Side-chain swaps in a minibinder against a Rhodothermus protein

The target is the carboxypeptidase regulatory-like domain-containing protein from Rhodothermus.

Target sequence: MQWMPRHYLLILPGLLLWAGCLGDLPRDNPLDPKSDRYEPRGRLEGWVTRLYPPYPPLADVPVRLLPATDSLQEGRLAYTGPDGRFVFEALPPGSYYLQVQAQGFRALQDTLRVAITAGQTRTVTLRLNALPRFTAYAAVTVHISRWWPATDLYRLEIEAIVTDPDDVRDVMRVWLHIPALNFADTLQAVQPAGRFFKALLQQELPVNSLHDLLGYPLYLGAYDRTGDTVYTPAFQLVRVIEDVPVALRPRGLATVDTTRPVLRWEPIALPFSFTYRIDLVRREADLDIPVLTLTGLPASQDSIRVPQPLASGVYYWTVSVVDTFGNRSRSKEAGFQVP

Starting binder sequence: GKSEEFMEDIFNEYQKKAGINLTLKQLEKLFEFFEEWKKTGKMPSSSMGGFAEALSVFEELEDQLKEKGFTDEEINEFFEELYEDFEKKEKKKK

Predicted starting complex, target first:
């Protein structure tokens, strides 16, 4: 049996009075045209392009829009289309930060502040600077045996290829960095353009031996005219080849009996994959004239016939072992004569 | 002259000390090589003391020293001692 006598009637009129007062509740749905908070939405559109004329568009670039007044709100994300265009619809009026992060590019500004006005479209153009990029790089060790000076030469050789996708910017500096040694040194630009090279003798490095470099991470850095800097990932030297091959014959200023002599060396056994390299040089007055370089000779090979007739003169040759990383060890010079 | 006596003394010293069989002419060619290298820091030209002749002397010395059981390190030390003797000869010329 329900218990709602005369108290229920008093409660019922009181509930109706309370219901009547509730008719003045604030309207805070911003999409309701009758809301006290109703504001027409704004719109932001724009383009993302490269920095330099003719301003090619950048497709598939993420563009982020962050409200400036509420750091707890999540931003919006849009991607540029094939024409570089992006759009943000239905924005509450206010201030925003616009951020663009494209791989291999740096914006002219890290953030751009934009104001969105009710019922209006704001248009912007964002131009991105392409960063320099390492397309190839390597470091190798080189061990050179020689008759004189009697001390073997050990050096580190570093090579890099750096490109500028915008073609209108020049790479200003490329350098080697070895953080564990607090060491850095600038590579020199060489031909063709975009190539950089450095050779460092063992005594020019803060080590007792190139072997001490094995296991230290190496980095290359580059910067361009705008001051944008990039680094390679860490890379490492693999080995120093101590074993030295031997050029057996011709040697000792022997006069050969053919214009196409057979160059013979002592085969060597190493615990890693390698090939032989042959360098042949003609001595002419004060000049060393490179005549021939043969590479990729199998580790089982111990001789090769010079593939083209040699002119009369004095020559020397060397044989090197070259591992799969490009580290090498070179024999002493062997001299001979062609009549 | 004094130059010839010094070269003969060096020659005799190496014959006694290590049993090395070099001719006086070979030793002279090696010293001509050292003189040009010291002056320029480069391998001598074929017209100045014989680039290939000096290399053949180095090869001959290496062969003799290896036959006597010298290591590569000891052979390199021997070549450095030869250069030091060349330096002594250069001082006596003055």
């Amino acid at each position: 049996m329900q218990w709602m006598p005369r108290h229920y009637l008093l409660i019922l009129p009181g509930l109706l009075l309370w219901a009547g007062c509730l008719g003045d509740l604030p309207r805070d749905n911003p999409l309701d045209p009758k809301s006290d908070r109703y504001e027409p939405r704004g719109r932001l559109e724009g383009w993302v392009t490269r920095l330099y004329p003719p301003y090619p568009p950048l497709a598939d670039v993420p563009v982020r829009l962050l409200p400036a007044t509420d750091s707890l709100q999540e931003g919006r994300l849009a991607y540029t289309g094939p024409d570089g265009r992006f759009v943000f619809e239905a924005l509450p009026p206010g201030s925003y930060y616009l951020q663009v992060q494209a791989q291999g590019f740096r914006a002219l500004q890290d953030t751009l502040r934009v104001a969105i006005t009710a019922g209006q479209t704001r248009t912007v153009t964002l131009r991105l600077n392409a960063l320099p990029r390492f397309t190839a790089y390597a470091a190798v060790t080189v061990h050179i045996s020689r008759w004189w000076p009697a001390t073997d030469l050990y050096r580190l050789e570093i090579e890099a290829i750096v490109t500028d996708p915008d073609d209108v910017r020049d790479v200003m500096r490329v350098w080697l960095h070895i953080p564990a040694l607090n060491f850095a040194d600038t590579l020199q630009a060489v031909q063709p353009a975009g190539r950089f090279f450095k050779a460092l003798l063992q005594q020019e490095l803060p080590v007792n031996s190139l072997h001490d470099l094995l296991g230290y991470p190496l980095y290359l850095g580059a910067y361009d005219r705008t001051g944008d800097t990039v680094y390679t990932p860490a890379f490492q030297l693999v080995r120093v080849i101590e074993d030295v091959p031997v050029a057996l014959r011709p040697r000792g200023l022997a006069t050969v009996d053919t214009t196409r002599p057979v160059l013979r060396w002592e085969p060597i056994a190493l615990p890693f994959s390698f090939t032989y390299r042959i360098d042949l040089v003609r001595r002419e007055a004060d000049l060393d004239i490179p005549v021939l370089t043969l590479t990729g000779l199998p580790a089982s090979q111990d001789s090769i016939r010079v593939p083209q007739p040699l002119a009369s003169g004095v020559y020397y040759w060397t044989v090197s072992v070259v591992d799969t990383f490009g580290n090498r060890s070179r024999s002493k010079e062997a001299g001979f004569q062609v009549p | 002259g004094k130059s010839e006596e010094f070269m003969e003394d060096i020659f005799n010293e190496y014959q006694k000390k290590a049993g090395i069989n070099l001719t006086l002419k070979q030793l002279e060619k090696l010293f001509e090589f050292f003189e040009e290298w010291k002056k320029t820091g480069k391998m001598p030209s074929s017209s100045m003391g014989g680039f290939a002749e000096a290399l053949s002397v180095f090869e001959e010395l290496e062969d003799q020293l290896k036959e006597k059981g010298f290591t590569d390190e000891e052979i390199n030390e021997f070549f450095e001692e030869l250069y030091e003797d060349f330096e002594k000869k250069e001082k006596k010329k003055k």

All structures and outcomes here are computed predictions, which real binding may not follow.

The first candidate, carrying M43W, F51W, E59M and F79W, is predicted to be a weaker binder than the starting design, which remains the parent. Binder position 51 gives up its packing on the target's Arg283 and Tyr316, and Met59 cannot keep the hydrogen bond from Glu59 to the target's Gly252 backbone. Binder Trp43 trades a backbone hydrogen bond to target Arg283 for contact with Trp148, while binder Trp79 loses target Trp147. The added bulk seems not to repay these losses.

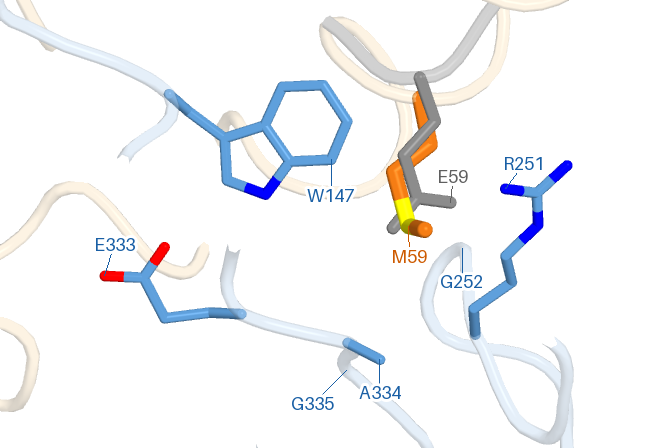
E59M near the target's Trp147, Arg251 and Gly252, with the old side chain gray, the new one orange and target residues blue. The close-ups each come from a single predicted structure, whose polar contacts are dashed; a bond that most other predictions lack is treated as absent in the text.

With L55V and E62D, the binder is predicted to bind more tightly, and this candidate becomes the parent. Both swaps shorten side chains on helix 3, and the pose shifts. Val55 keeps the target's Trp147 and adds its Glu333 and Ala334, while Asp62 stays on Trp147 but loses the salt bridge to target Lys332. A compact side chain at 55 may let the helix settle more snugly, although the two swaps cannot be separated.

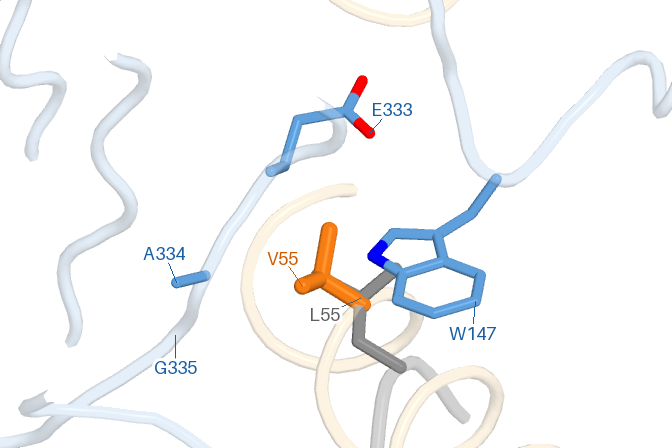
L55V beside the target's Trp147, Glu333 and Ala334.

For the candidate with K29I, W37F, F58M and F79Q, the modelled interface binds far worse, so the parent stays. Binder Phe37 and Met58 retain the contacts of their predecessors, and position 29 had little to lose. Gln79, on helix 4, only grazes the target's Trp147, Trp148 and Ala150, where phenylalanine sat firmly. Reducing the aromatic surface around these two tryptophans is a plausible cause.

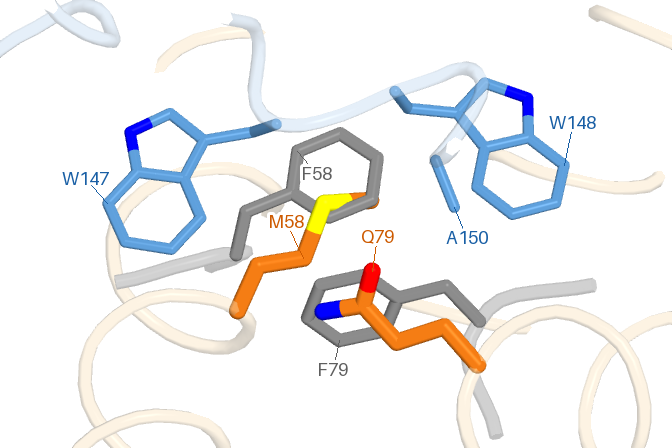
F79Q and F58M around the target's Trp147, Trp148 and Ala150.

Predicted binding with K29R, F33L and A52M worsens, and the swaps are dropped. Binder Met52 packs against the target's Leu253, Arg283, Val314 and Tyr316, a patch that alanine hardly reached. Leu33 still meets target Trp148, and Arg29 makes no lasting contact. However, the pose moves, and binder Phe51 loses target Tyr316 and Glu333. The long methionine may fill its site at a neighbor's expense.

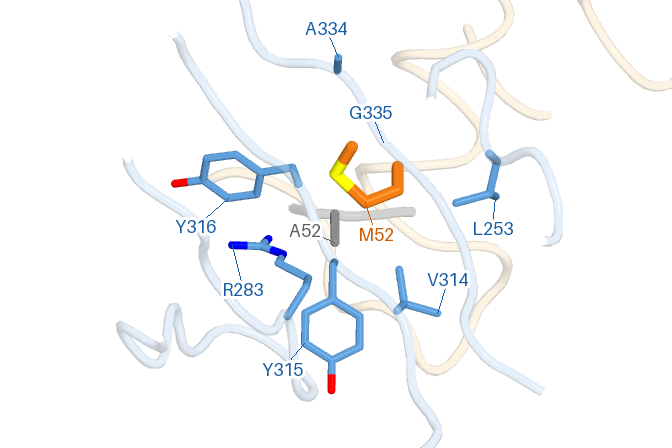
A52M among the target's Leu253, Arg283, Val314 and Tyr316.

The candidate with F33R, S46D and E53D is predicted to be a severely compromised binder and is discarded. Binder Arg33 adds a hydrogen bond to the target's Trp148 backbone, and Asp53 keeps a salt bridge to target Arg283 but loses the packing of Glu53. In a shifted pose, binder Asp46 leaves target Tyr316 for Ile144, Arg155 and Arg330. The new polar bonds apparently fail to offset lost aromatic contacts, including those of binder Phe51 with target Tyr316 and binder Phe79 with target Trp147.

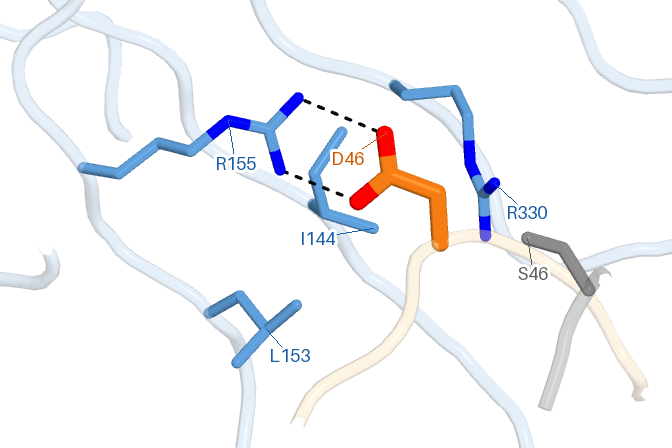
S46D near the target's Ile144, Arg155 and Arg330, with the old binder laid onto the new pose.

With S47G, G49K and A52V, the binder is expected to bind more tightly, and all three swaps pass into the parent. Gly47 and Lys49, in the loop before helix 3, only brush the target. The clearest change is at binder Val52, which packs on target Leu253, Arg283, Val314, Tyr316 and Gly335. Valine seems large enough to reach this patch without the displacement seen in the methionine candidate, though the loop swaps may contribute.

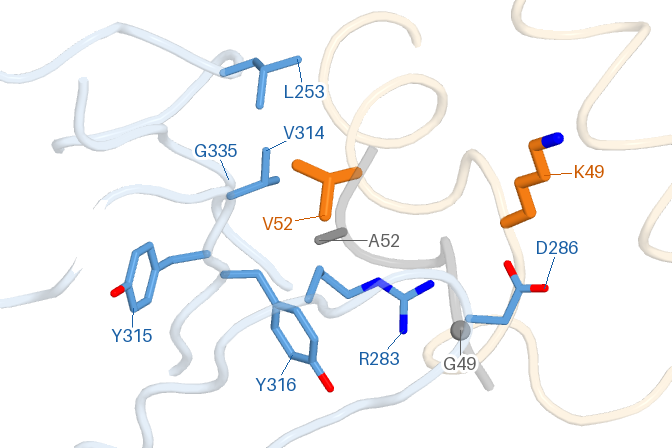
A52V and G49K near the target's Leu253, Arg283, Asp286, Val314 and Tyr316.

For the candidate with S46N, M48S, S56A and E59T, the computed interface binds better, making it the new parent. Binder Asn46 keeps the hydrogen bonds to target Arg283 and Asp288 and adds packing on Asp288. Ser48 preserves a backbone bond to Arg283, and Ala56 stays on target Gly252. Thr59 rests on target Arg251 and Gly252, giving up Trp147 and a hydrogen bond. Binder Lys49 now lies against target Ala285 and Asp286, so a better-seated loop may explain the gain.

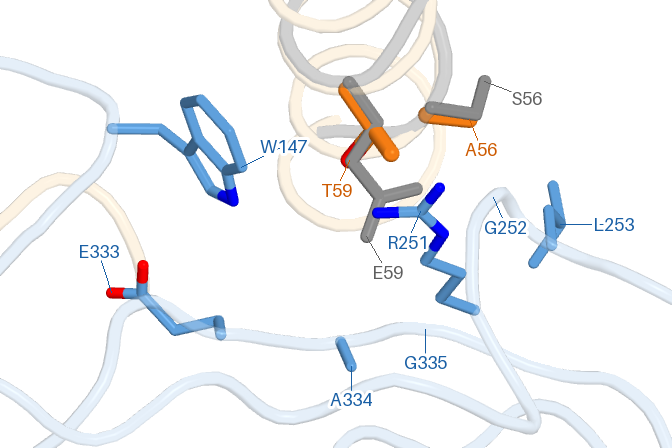
E59T and S56A beside the target's Trp147, Arg251 and Gly252.

Predicted binding with F34L and F58Y worsens sharply, and the parent is kept. Binder Leu34 still touches the target's Trp148, and Tyr58 both Trp147 and Trp148, so these contacts do not explain the drop. Elsewhere, binder Ser45 and Asn76 lose hydrogen bonds to the backbone of target Trp148 and Ala150, suggesting that a missing ring or an added hydroxyl disturbs a close fit.

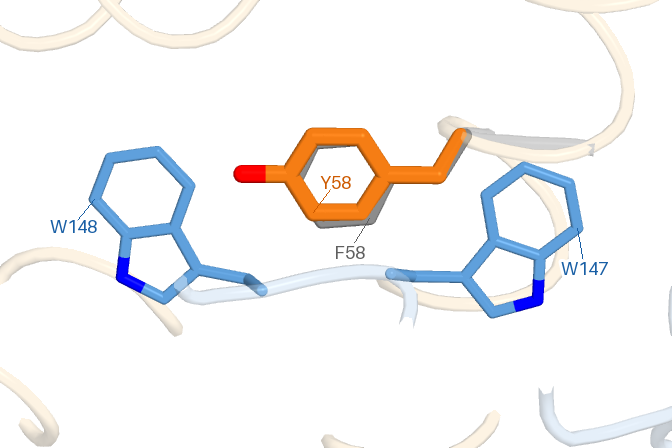
F58Y against the target's Trp147 and Trp148.

The candidate with F51L and E80V is modelled as a much poorer binder and is set aside. Binder Phe51 spanned the target's Arg283, Tyr316 and Glu333, whereas leucine reaches only Arg283. Val80 makes just glancing contact with target Trp148, on which glutamate packed. Binder Asn46 also loses its hydrogen bonds to target Arg283 and Asp288, so the flat ring at 51 may help position the adjoining loop.

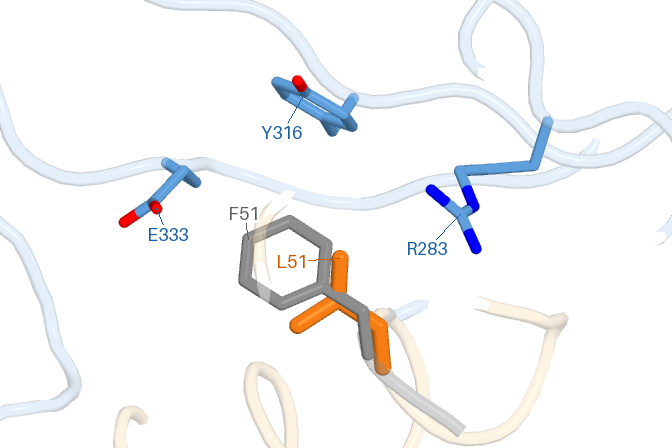
F51L beside the target's Arg283, Tyr316 and Glu333.

With N12K, E35D and E80R, the binder is predicted to bind about as tightly, and the parent is unchanged. Binder positions 12 and 35 have no steady contact with the target before or after. Arg80 exchanges packing on target Trp148 for a hydrogen bond to the Ala150 backbone, while binder Asn76 loses its bond to that same residue. The trade appears roughly even, despite the reversed charge.

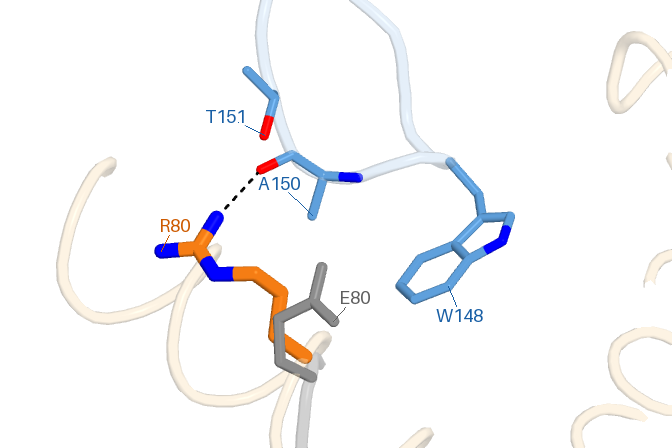
E80R near the target's Trp148, Ala150 and Thr151.

For the candidate with A56P, T59S and D62E, the predicted interface binds far worse, and none of the swaps is retained. Binder Pro56 adds contact with target Leu253, Ser59 trades packing on target Arg251 and Gly252 for Trp147 and a hydrogen bond to Arg251, and Glu62 regains the salt bridge to target Lys332. Proline lacks the backbone NH that a helix needs, however, and may distort helix 3. The binder's loop also loosens, with Lys49 leaving target Ala285 and Asp286.

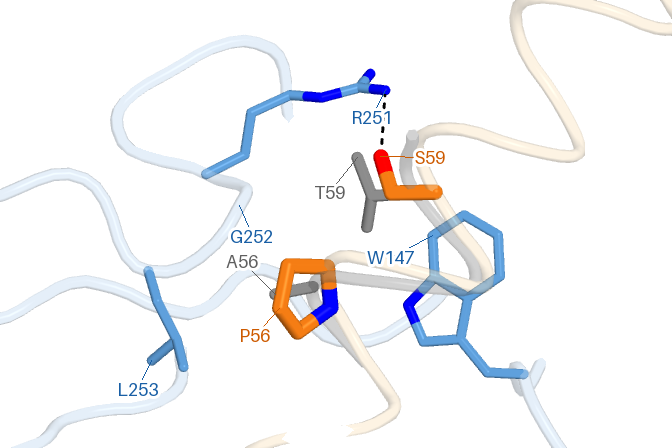
T59S and A56P near the target's Trp147, Arg251, Gly252 and Leu253.

Expected binding with W37S and T59V falls steeply, so the parent stands. Binder Trp37, on helix 2, covered the target's Trp148 and Pro149, and serine holds neither. Val59 keeps target Gly252 but exchanges Arg251 for Trp147. Removing the large indole ring is the likelier cause, although the threonine hydroxyl disappears in the same step.

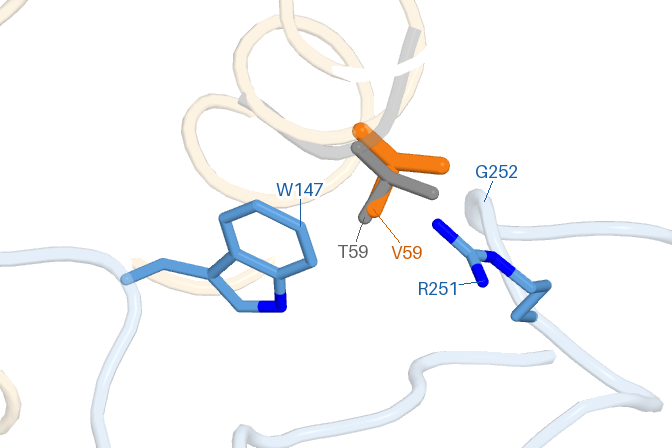
T59V beside the target's Trp147, Arg251 and Gly252.

The candidate with F51M, E53D, A56M and D62E is predicted to be a greatly weakened binder and is not kept. Binder Met51 scarcely meets target Arg283 and loses Tyr316 and Glu333, Met56 only skims target Gly252 and Leu253, and Asp53 makes no stable contact. The pose shifts, and the binder's loop loses backbone bonds to Arg283. Salt bridges from Glu62 to target Arg251 and Lys332 again suggest that charge pairing cannot rescue poor packing.

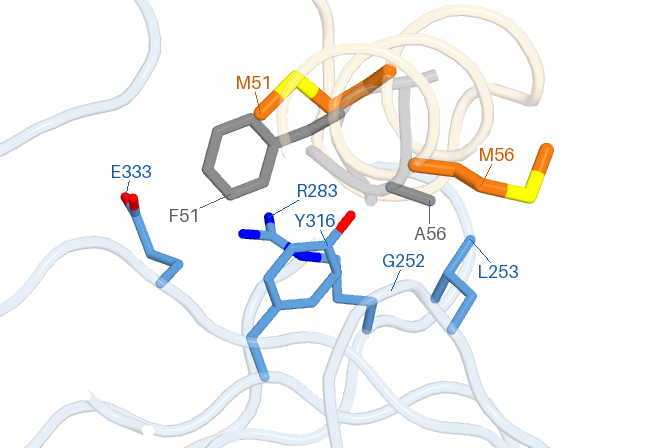
F51M and A56M near the target's Gly252, Leu253, Arg283, Tyr316 and Glu333.

With F34N, W37V and F58V, the binder is expected to bind far less tightly, and the parent is retained. All three original side chains packed on the target's Trp148, with Trp37 also on its Pro149 and Phe58 on its Trp147. The candidate cannot be placed reliably on the target, so its contacts are unknown. Losing three rings could damage both the interface and the binder's own fold.

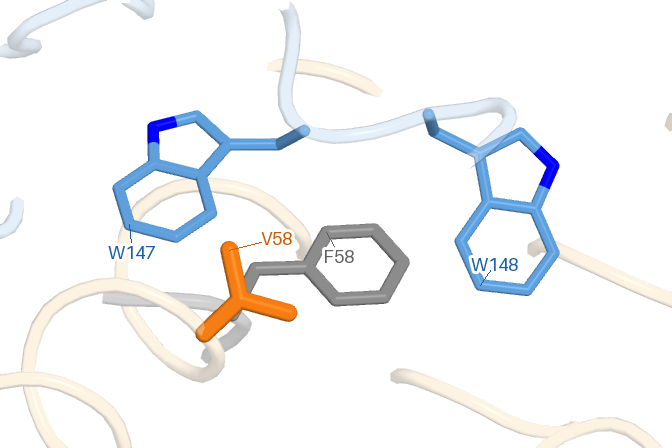
F58V with the target's Trp147 and Trp148.

For the candidate with F34R and V55I, the modelled interface binds much worse, and both swaps are rejected. Binder Ile55 keeps valine's contacts with target Trp147 and Glu333, but Arg34 all but loses target Trp148. Binder Ser45 and Asn46 also lose their hydrogen bonds to the target. A charged side chain in this aromatic cluster is the more probable culprit, though isoleucine's extra bulk may matter.

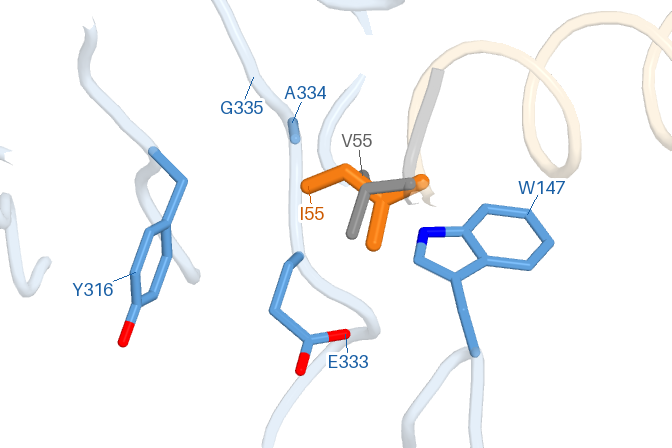
V55I beside the target's Trp147, Tyr316 and Glu333.

The best design carries S46N, S47G, M48S, G49K, A52V, L55V, S56A, E59T and E62D. It is predicted to bind far better than the start, through a confidently modelled interface.

Final binder sequence: GKSEEFMEDIFNEYQKKAGINLTLKQLEKLFEFFEEWKKTGKMPSNGSKGFVEAVAVFTELDDQLKEKGFTDEEINEFFEELYEDFEKKEKKKK

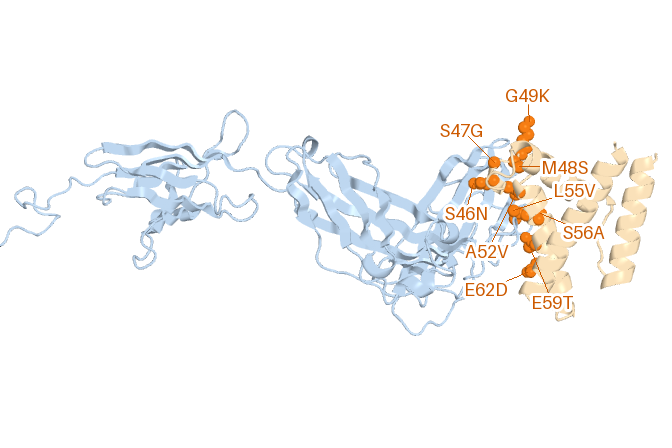
The final complex, with the target pale blue, the binder pale orange and side chains that differ from the start as orange spheres.

The predictions favor a binder that surrounds the target's Trp147 and Trp148 with aromatic side chains, here Phe33, Phe34, Trp37, Phe58, Phe79 and Tyr83. Along helix 3, they favor phenylalanine at 51 against target Arg283, Tyr316 and Glu333, followed by compact residues: valine at 52 and 55, alanine at 56 and threonine at 59. The preceding loop suits small polar residues, with Ser45, Asn46 and Ser48 hydrogen bonding to target Trp148, Arg283 and Asp288. Binder position 80 appears to accept a long side chain of either charge.

Since the swaps came in groups, these preferences remain inferences. The predictions argue against shrinking the aromatic cluster or adding polar groups to it, replacing Phe51, putting proline or methionine at 56, and giving up close packing for extra salt bridges.